The starting design is a 66-residue minibinder that lays two helices and their connecting loop against an archaeal K Homology domain-containing protein.

Target: MKYVRIPASRVGALIGPGGKTKRKLEELSGCDISIDSDEGLFEIIKGNEKDALKNLQVINTAKAIGRGFSPEIAYQLLEMEYYFEIVDIRDYVGRSKKRLGTVRGRLIGRGGKTRHIIEDMTGCNLAIQGHTVCIISDLEGLEAAKVAISMVLSGSEHGSVYKYLESFRRRLH

Starting design: SRDERIRREFDIAMRTKFTPEIKLAILLSTRIKLLELMEEAGATPEYRELLAAVNKAIAEVERAMQ

Folding the sequences together gives this model.
């Protein structure tokens, strides 16, 4: 993949003040990057020839910024131990905007408590925007976060979700 | 151990439904770690078999992305 489209509202975050975010992405990835503000197009002009993983990682970093992560959090994806995943809520509830809103609300929880518990127990960072839940985490946290999110989106009781997360934390020891 | 962690990462990548781009990132990272281990500890038949499996998985994901 050589390019990705970013929502117009997020292109500014991807470029950063005075282009600082763009230059940091180029530095960390070893790639030459073009960002077209009018089209919302993030493109690798010249990839990292020594490390194909960097090319994929910088695309995923741009996606993460586009989905609402701060650049500082998204930079983790340019390291060997952190990964990004996108969960489409519509895969669980279909295209109904009413059901989507209800289930999103359950995932966030009152005062954001459910989201924060998932983040705390797995060590991940979540961004919930529109019809997606995006996750940045190490690999074991990513797997656990996906399970916890799937349980919530499928209608599991919050007690069952917390029990799963406690079990995950114990297995890390 | 390093080989236990590498095998665990590969297992997670294969048993969990990830988007193709994410699965590829995990598999490429796994391959890099395995190649580093083989350079340091020797390319045993067991490590060569694991590398072949990782390479096959990478190829399958890359084809699915096209």
């Amino acid at each position: 993949m050589k390019y990705v489209r970013i929502p117009a509202s997020r292109v500014g975050a991807l470029i950063g003040p005075g282009g600082k975010t763009k230059r940091k992405l180029e530095e960390l990835s070893g790639c030459d990057i073009s960002i077209d503000s009018d089209e919302g197009l993030f493109e690798i002009i010249k990839g990292n020839e020594k490390d194909a993983l960097k090319n994929l990682q910088v695309i995923n970093t741009a996606k993460a910024i586009g989905r609402g992560f701060s650049p500082e959090i998204a930079y983790q994806l340019l390291e060997m131990e952190y990964y990004f995943e996108i969960v489409d809520i519509r895969d669980y509830v279909g295209r109904s905007k009413k059901r989507l809103g209800t289930v999103r609300g359950r995932l966030i929880g009152r005062g954001g408590k459910t989201r924060h518990i998932i983040e705390d127990m797995t060590g991940c960072n979540l961004a919930i925007q529109g019809h997606t839940v995006c996750i940045i985490s190490d690999l074991e946290g990513l797997e656990a976060a996906k399970v916890a999110i799937s349980m919530v989106l499928s209608g599991s009781e919050h007690g069952s979700v917390y029990k799963y997360l406690e079990s995950f934390r114990r297995r890390l020891h | 151990s390093r080989d236990e962690r590498i095998r665990r990462e590969f297992d997670i990548a294969m048993r969990t439904k990830f988007t193709p781009e994410i699965k590829l990132a995990i598999l490429l990272s796994t391959r890099i770690k395995l190649l580093e281990l083989m350079e340091e500890a020797g390319a045993t038949p067991e490590y060569r078999e694991l590398l072949a499996a990782v390479n096959k998985a990478i190829a399958e994901v890359e084809r699915a992305m096209q």

On the binder's first helix, R8 and R15 form salt bridges with target E140 and E143, and I12 rests on target L139. In the loop, F18 lies against target L142 and K146, while T19 hydrogen-bonds to target E85. The second helix covers target L53, L56, M80 and Y83, and its K33 pairs with target E81. All structures and binding outcomes here come from computation, not measurement. Each round makes substitutions in the parent, the best design so far.

## Round 1: R8→K, K17→N

Binder R8 pairs with target E140, and K17 makes a backbone hydrogen bond to target K146. With both substitutions, predicted binding stays put, and the parent is kept. Both contacts survive, probably because lysine retains the positive charge and a backbone bond needs no particular side chain.

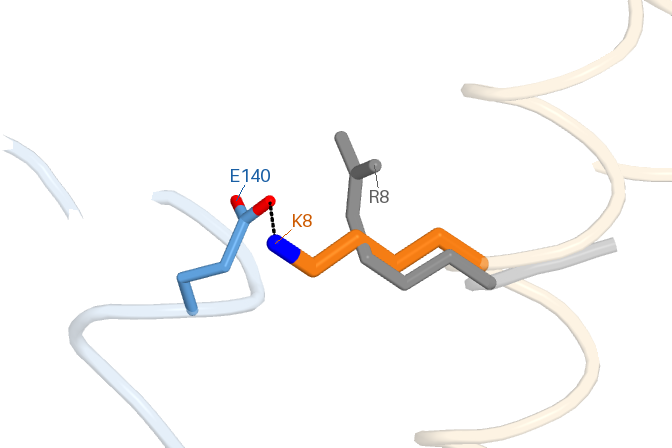
R8→K beside target E140, with the old side chain gray, the new one orange and target residues blue. Dashes in these pictures mark polar contacts in a single prediction; the description keeps to bonds found in a majority of the models.

## Round 2: F18→Y, K33→H

Binder F18 lies against target L142 and K146, while K33 touches target M80 and pairs with E81. In simulations of the complex, the variant binds far less favorably than the parent. No reliable pose emerges. Burying a hydroxyl or losing the salt bridge could be costly, but the two cannot be separated.

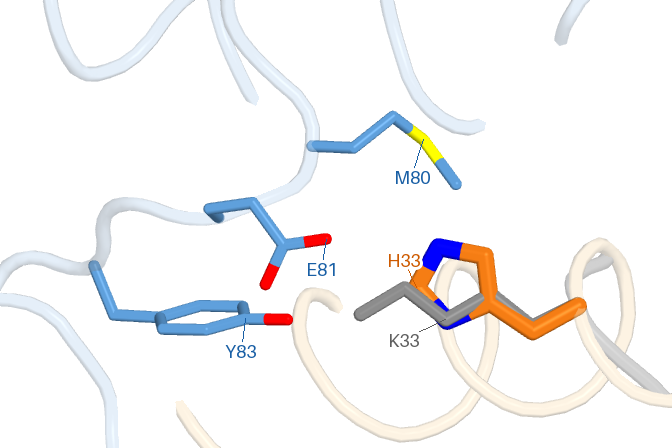
K33→H laid onto the parent's pose, near target M80, E81 and Y83.

## Round 3: I12→Y, I22→Y, L28→F

Binder I12 touches target L139, E140 and E143, I22 touches target F84 and E85, and L28 meets target L53. Under these substitutions, predicted affinity falls sharply. Y12 hydrogen-bonds to target E85, Y22 to the backbone of target F84, and F28 moves to target L56. However, the binder shifts and its loop loses hydrogen bonds to target E143 and K146, suggesting that the rings together are too bulky.

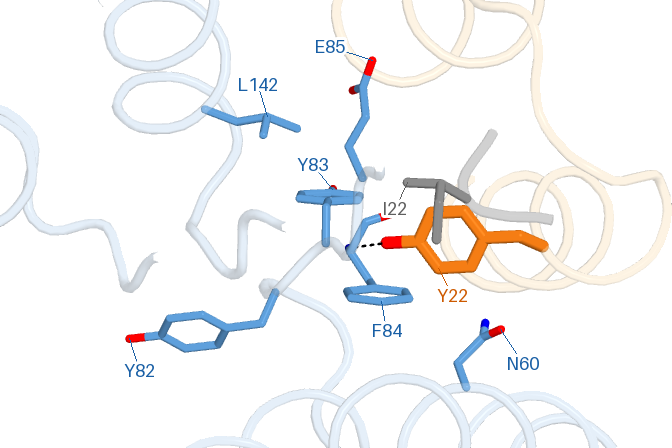
I22→Y among target N60, F84 and E85.

## Round 4: T16→D, S29→A, E36→K

Binder T16 hydrogen-bonds to target E143, and S29 to target Y83 and the M80 backbone; E36 has no lasting contact. Predicted binding goes up, and this variant becomes the parent. D16 forms a salt bridge with target K146, though close to the like charge of E85. A29 still touches target M80, and K36 finds no steady partner. The new bridge, alanine's preference for helices or longer-range electrostatics could each contribute.

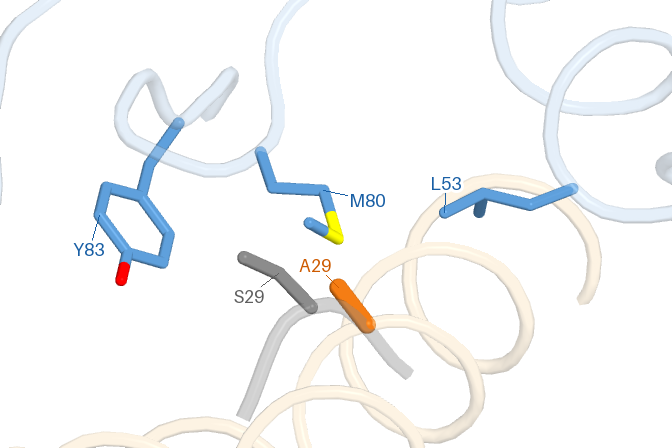
S29→A near target L53, M80 and Y83.

## Round 5: A25→L, A29→Y

Binder A25 grazes target L53, L56 and N60, and A29 rests on target M80. The modelled variant binds about as favorably as the parent, which stays. L25 meets target L56 and Y83, while Y29 spreads across neighboring side chains and hydrogen-bonds to target Q57 and the E79 backbone. The pose shifts and the first helix loses salt bridges, perhaps cancelling those gains.

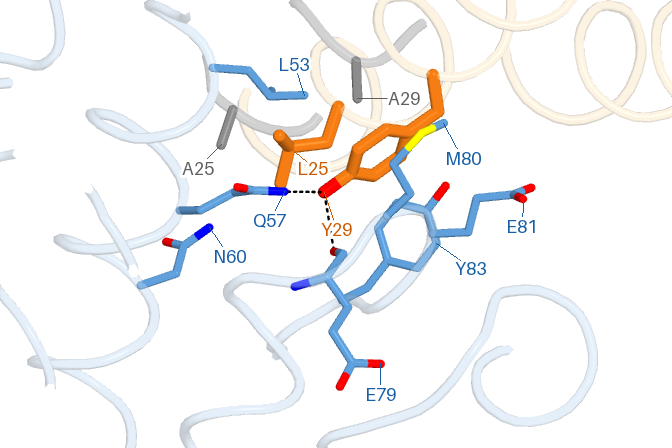
A25→L and A29→Y near target L53, Q57, E79, M80 and Y83.

## Round 6: I22→A

Binder I22 sits against target F84, early in the second helix. Under I22→A, predicted affinity goes up, and the substitution is carried forward. Alanine only brushes target F84 and E85, and the first helix exchanges some contacts. Since the smaller residue adds no contact of its own, it may relieve crowding beside this target strand.

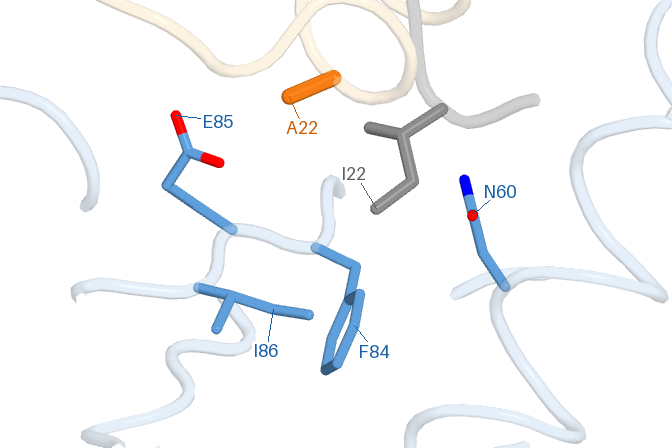
I22→A beside target F84, E85 and I86.

## Round 7: E9→Y, L28→Y

Binder E9 touches target L139 near the like-charged E81, and L28 touches target L53. With both tyrosines, predicted binding goes down. Y9 keeps its contact and hydrogen-bonds to target E81, while Y28 covers target A52 and L53. These apparently useful contacts do not explain the loss.

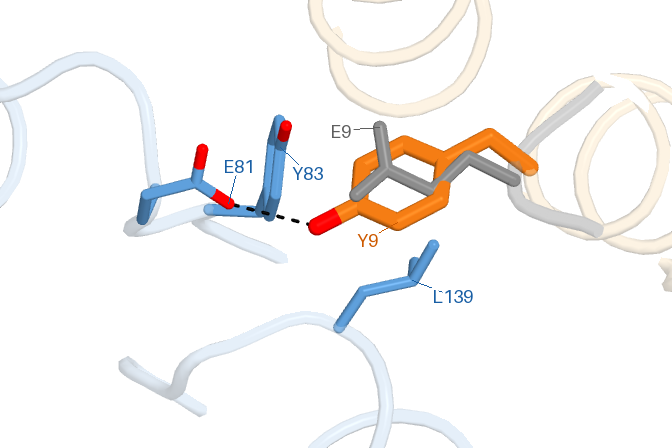
E9→Y near target E81, Y83 and L139.

## Round 8: I26→W, I32→N

Binder I26 nestles against target Y83 and L139, and I32 against target L53 and M80. In simulations, the variant binds much less favorably than the parent. W26 additionally reaches target L142, whereas N32 trades its nonpolar contacts for a hydrogen bond to target D51. Uncovering that hydrophobic patch is a plausible cost, as is tryptophan's bulk.

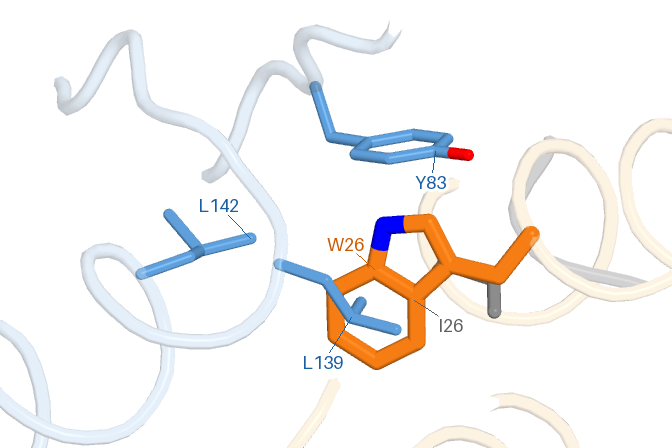
I26→W with target Y83, L139 and L142.

## Round 9: F18→L, A22→G, L28→M

Binder F18 contacts target L142 and K146, A22 skims target F84 and E85, and L28 meets target L53. Computed affinity holds steady, so the parent is retained. L18 now touches target E85, G22 remains marginal, and M28 covers target A52 and L53. New salt bridges, from binder R8 and K17 to target E143 and D91 respectively, may offset the missing ring.

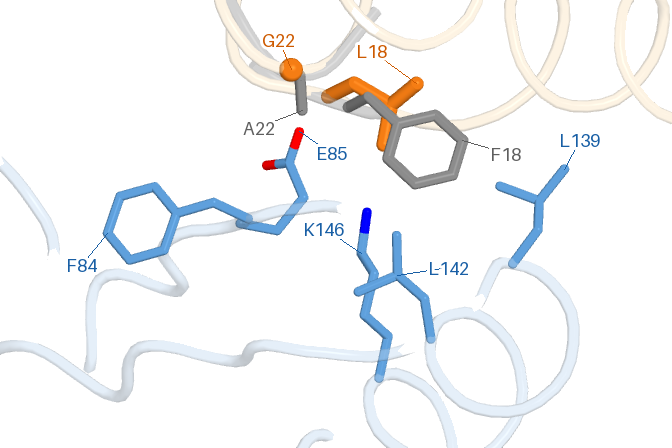
F18→L and A22→G near target F84, E85, L142 and K146.

## Round 10: K33→I

Binder K33 lies along target M80 and pairs with E81. With isoleucine here, predicted binding goes down. I33 keeps the contact with target M80 but cannot form the salt bridge, which suggests that the charge matters.

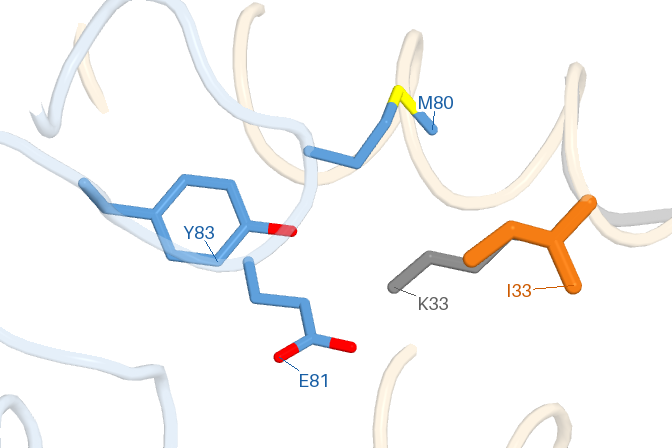
K33→I beside target M80, E81 and Y83.

## Round 11: K33→R

The same binder lysine, with its contacts to target M80 and E81, now becomes arginine. The simulated variant binds about as favorably as the parent and is not adopted. R33 preserves both contacts and adds hydrogen bonds to target Y83 and the M80 backbone. Either long, positive side chain seems sufficient, with no evident reward for the extra bonds.

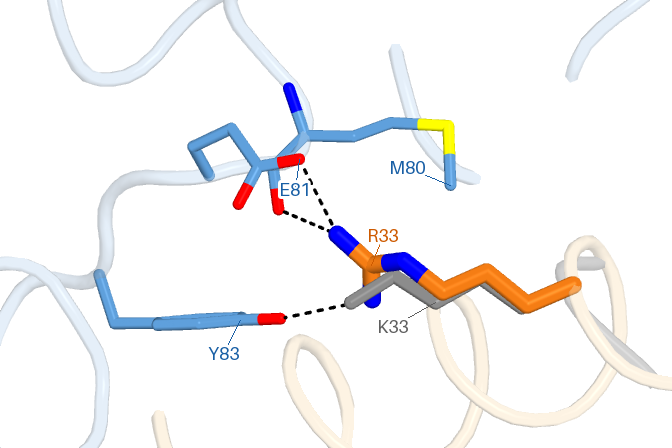
K33→R beside target M80, E81 and Y83.

## Round 12: L24→V, I26→R

Binder L24 touches target L56, and I26 touches target Y83 and L139. Under this pair, predicted affinity drops steeply. The variant cannot be placed with confidence, so its contacts are unknown. Forcing a charge into the nonpolar surroundings of position 26 is a likely cause, although the shorter valine may contribute.

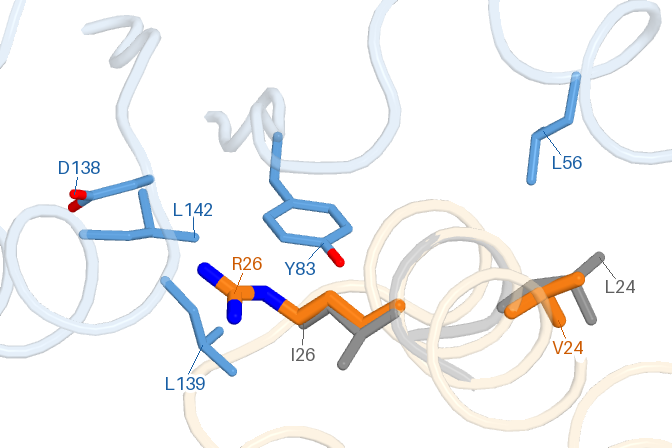
L24→V and I26→R laid onto the parent's pose, near target L56, Y83 and L139.

## Round 13: F18→K

The ring of binder F18 rests against target L142 and K146. With lysine in its place, predicted binding goes down. K18 forms salt bridges with target E85 and E143 but sits near the positive K146, and the loop loses backbone hydrogen bonds to target E85 and K146. The new ion pairs apparently fail to repay the lost nonpolar contact and loop anchoring.

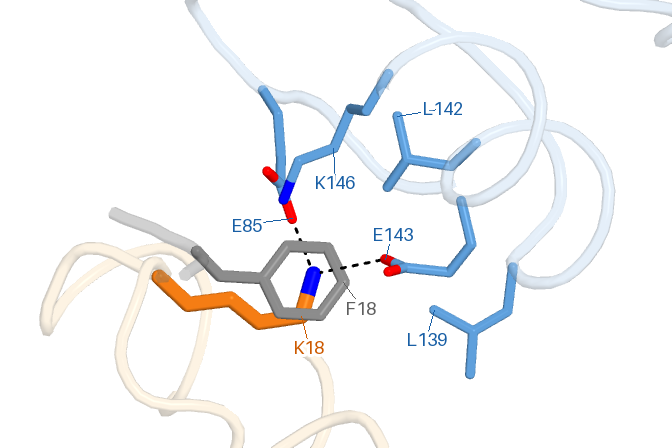
F18→K among target E85, L142, E143 and K146.

## Round 14: A22→L, A29→I, I32→R

Binder A22 grazes target F84 and E85, A29 touches target Y83, and I32 covers target L53 and M80. The modelled variant binds less favorably than the parent. L22 reaches target Y83, E85 and L142, I29 adds target L53 and M80, and R32 adds a salt bridge to target D51. Meanwhile binder F18 leaves target L142 and T19 loses its backbone bond to target E85, so the added bulk may unseat the loop.

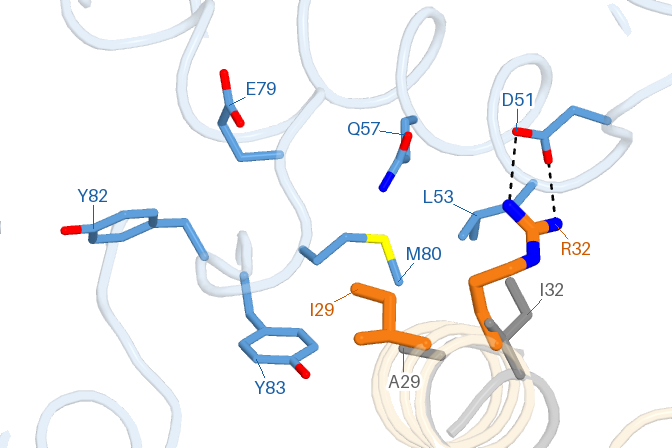
A29→I and I32→R near target D51, L53, M80 and Y83.

## Round 15: E9→L, A29→I

Binder E9 rests on target L139 near E81, and A29 on target Y83. Under these substitutions, computed affinity goes down. L9 hardly reaches target L139, while I29 meets target L53, E81 and Y83. The cost may lie elsewhere, as binder R8, F18 and I32 lose contacts with target E140, K146 and M80, respectively.

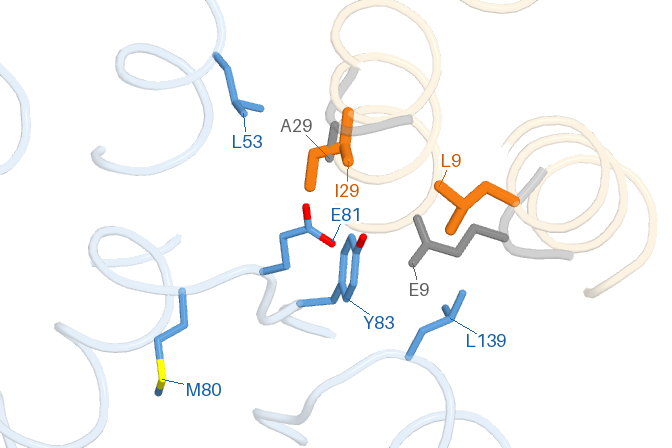
E9→L and A29→I near target L53, E81, Y83 and L139.

## Round 16: I12→L, F18→A, L24→A

Binder I12 contacts target L139 and E143, F18 contacts target L142 and K146, and L24 contacts target L56. Predicted binding goes down by a wide margin. L12 moves to target L142 and A24 still touches target L56, but A18 has no lasting partner. Removing the ring probably leaves a gap, though its share of the loss is not isolated.

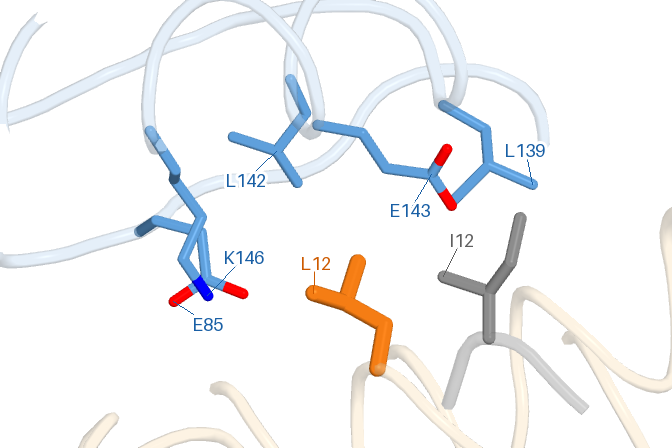
I12→L near target L139, L142 and E143.

## Round 17: A22→I, K33→T

Binder A22 skims target F84 and E85, and K33 engages target M80 and E81. In simulations, the variant binds far less favorably than the parent. I22 gains no real contact, T33 loses both partners, and T19 loses its hydrogen bonds to target E85. Rounds 6 and 10 suggest that both substitutions contribute.

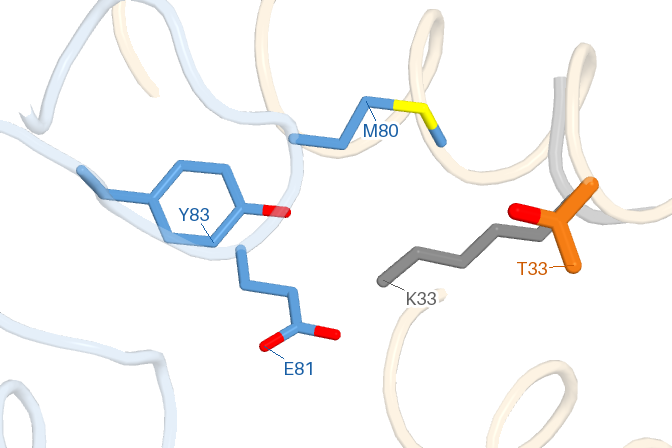
K33→T beside target M80, E81 and Y83.

## Round 18: E21→P

In the parent, binder E21 makes only glancing contact with target L56 and K63. Under E21→P, predicted affinity holds steady, and the parent stays. P21 is equally peripheral. Proline is probably tolerated because the first turn of a helix does not need the backbone NH that it lacks.

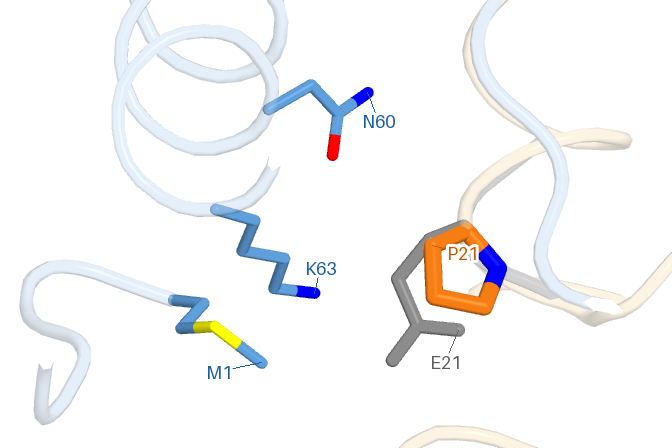
E21→P near target N60 and K63.

## Round 19: D16→T, T30→I

Binder D16 now sits near the like-charged target E143, and T30 has no lasting target contact. Predicted binding goes up, and both substitutions are kept. T16 regains its hydrogen bond to target E143, and F18 extends onto target L139. Relief of repulsion is a plausible reason, but I30, although it makes no steady contact, might also help by stabilizing the binder.

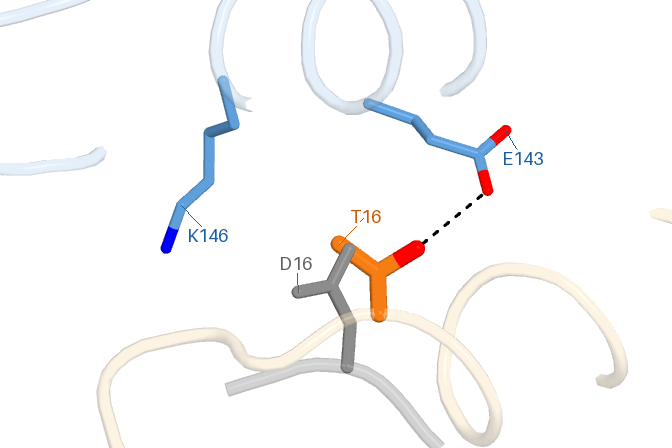
D16→T beside target E143 and K146.

## The resulting design

The best design overall comes from round 19: SRDERIRREFDIAMRTKFTPEAKLAILLAIRIKLLKLMEEAGATPEYRELLAAVNKAIAEVERAMQ

It carries I22→A, S29→A, T30→I and E36→K, and is predicted to bind far better than the starting design, with a confidently modelled interface. Position 16 is threonine again, a reminder that a substitution within a successful group need not be essential.

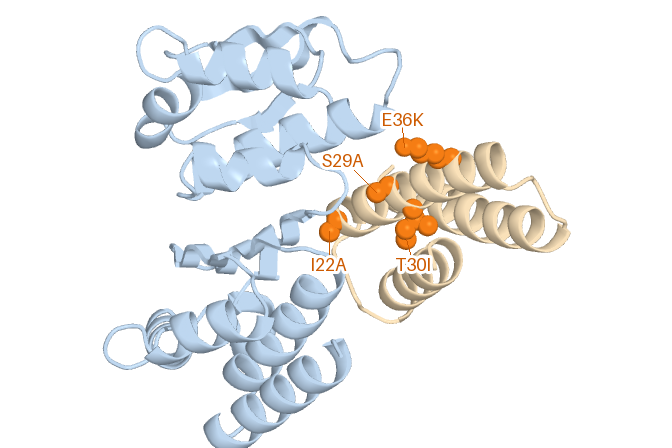
The final complex, with the target pale blue, the binder pale orange and side chains that differ from the start as orange spheres.

## What this target wants

The predictions favor a hydrophobic face in which binder I12, F18 and I26 gather around target L139, with target L142 and Y83 alongside, while binder L24, L28 and I32 cover target L56, L53 and M80. Position 18 suits a sizeable nonpolar residue, either phenylalanine or, in one combination, leucine. Position 22 does best when small. Alanine serves at 29, where larger residues, tried only in combinations, bring no net gain.

Around this face, the predictions favor lysine or arginine at binder position 33 to pair with target E81. The best design also retains salt bridges from R8 and R15 to target E140 and E143, and loop hydrogen bonds from T16, K17 and T19 to target E143, K146 and E85.

The clearest things to avoid are lysine at 18 and loss of the positive charge at 33. Combined substitutions also caution against bulk or charge at 26 and polar residues at 32. Extra contacts bring no predicted benefit when they come at the expense of the loop's hold on the target.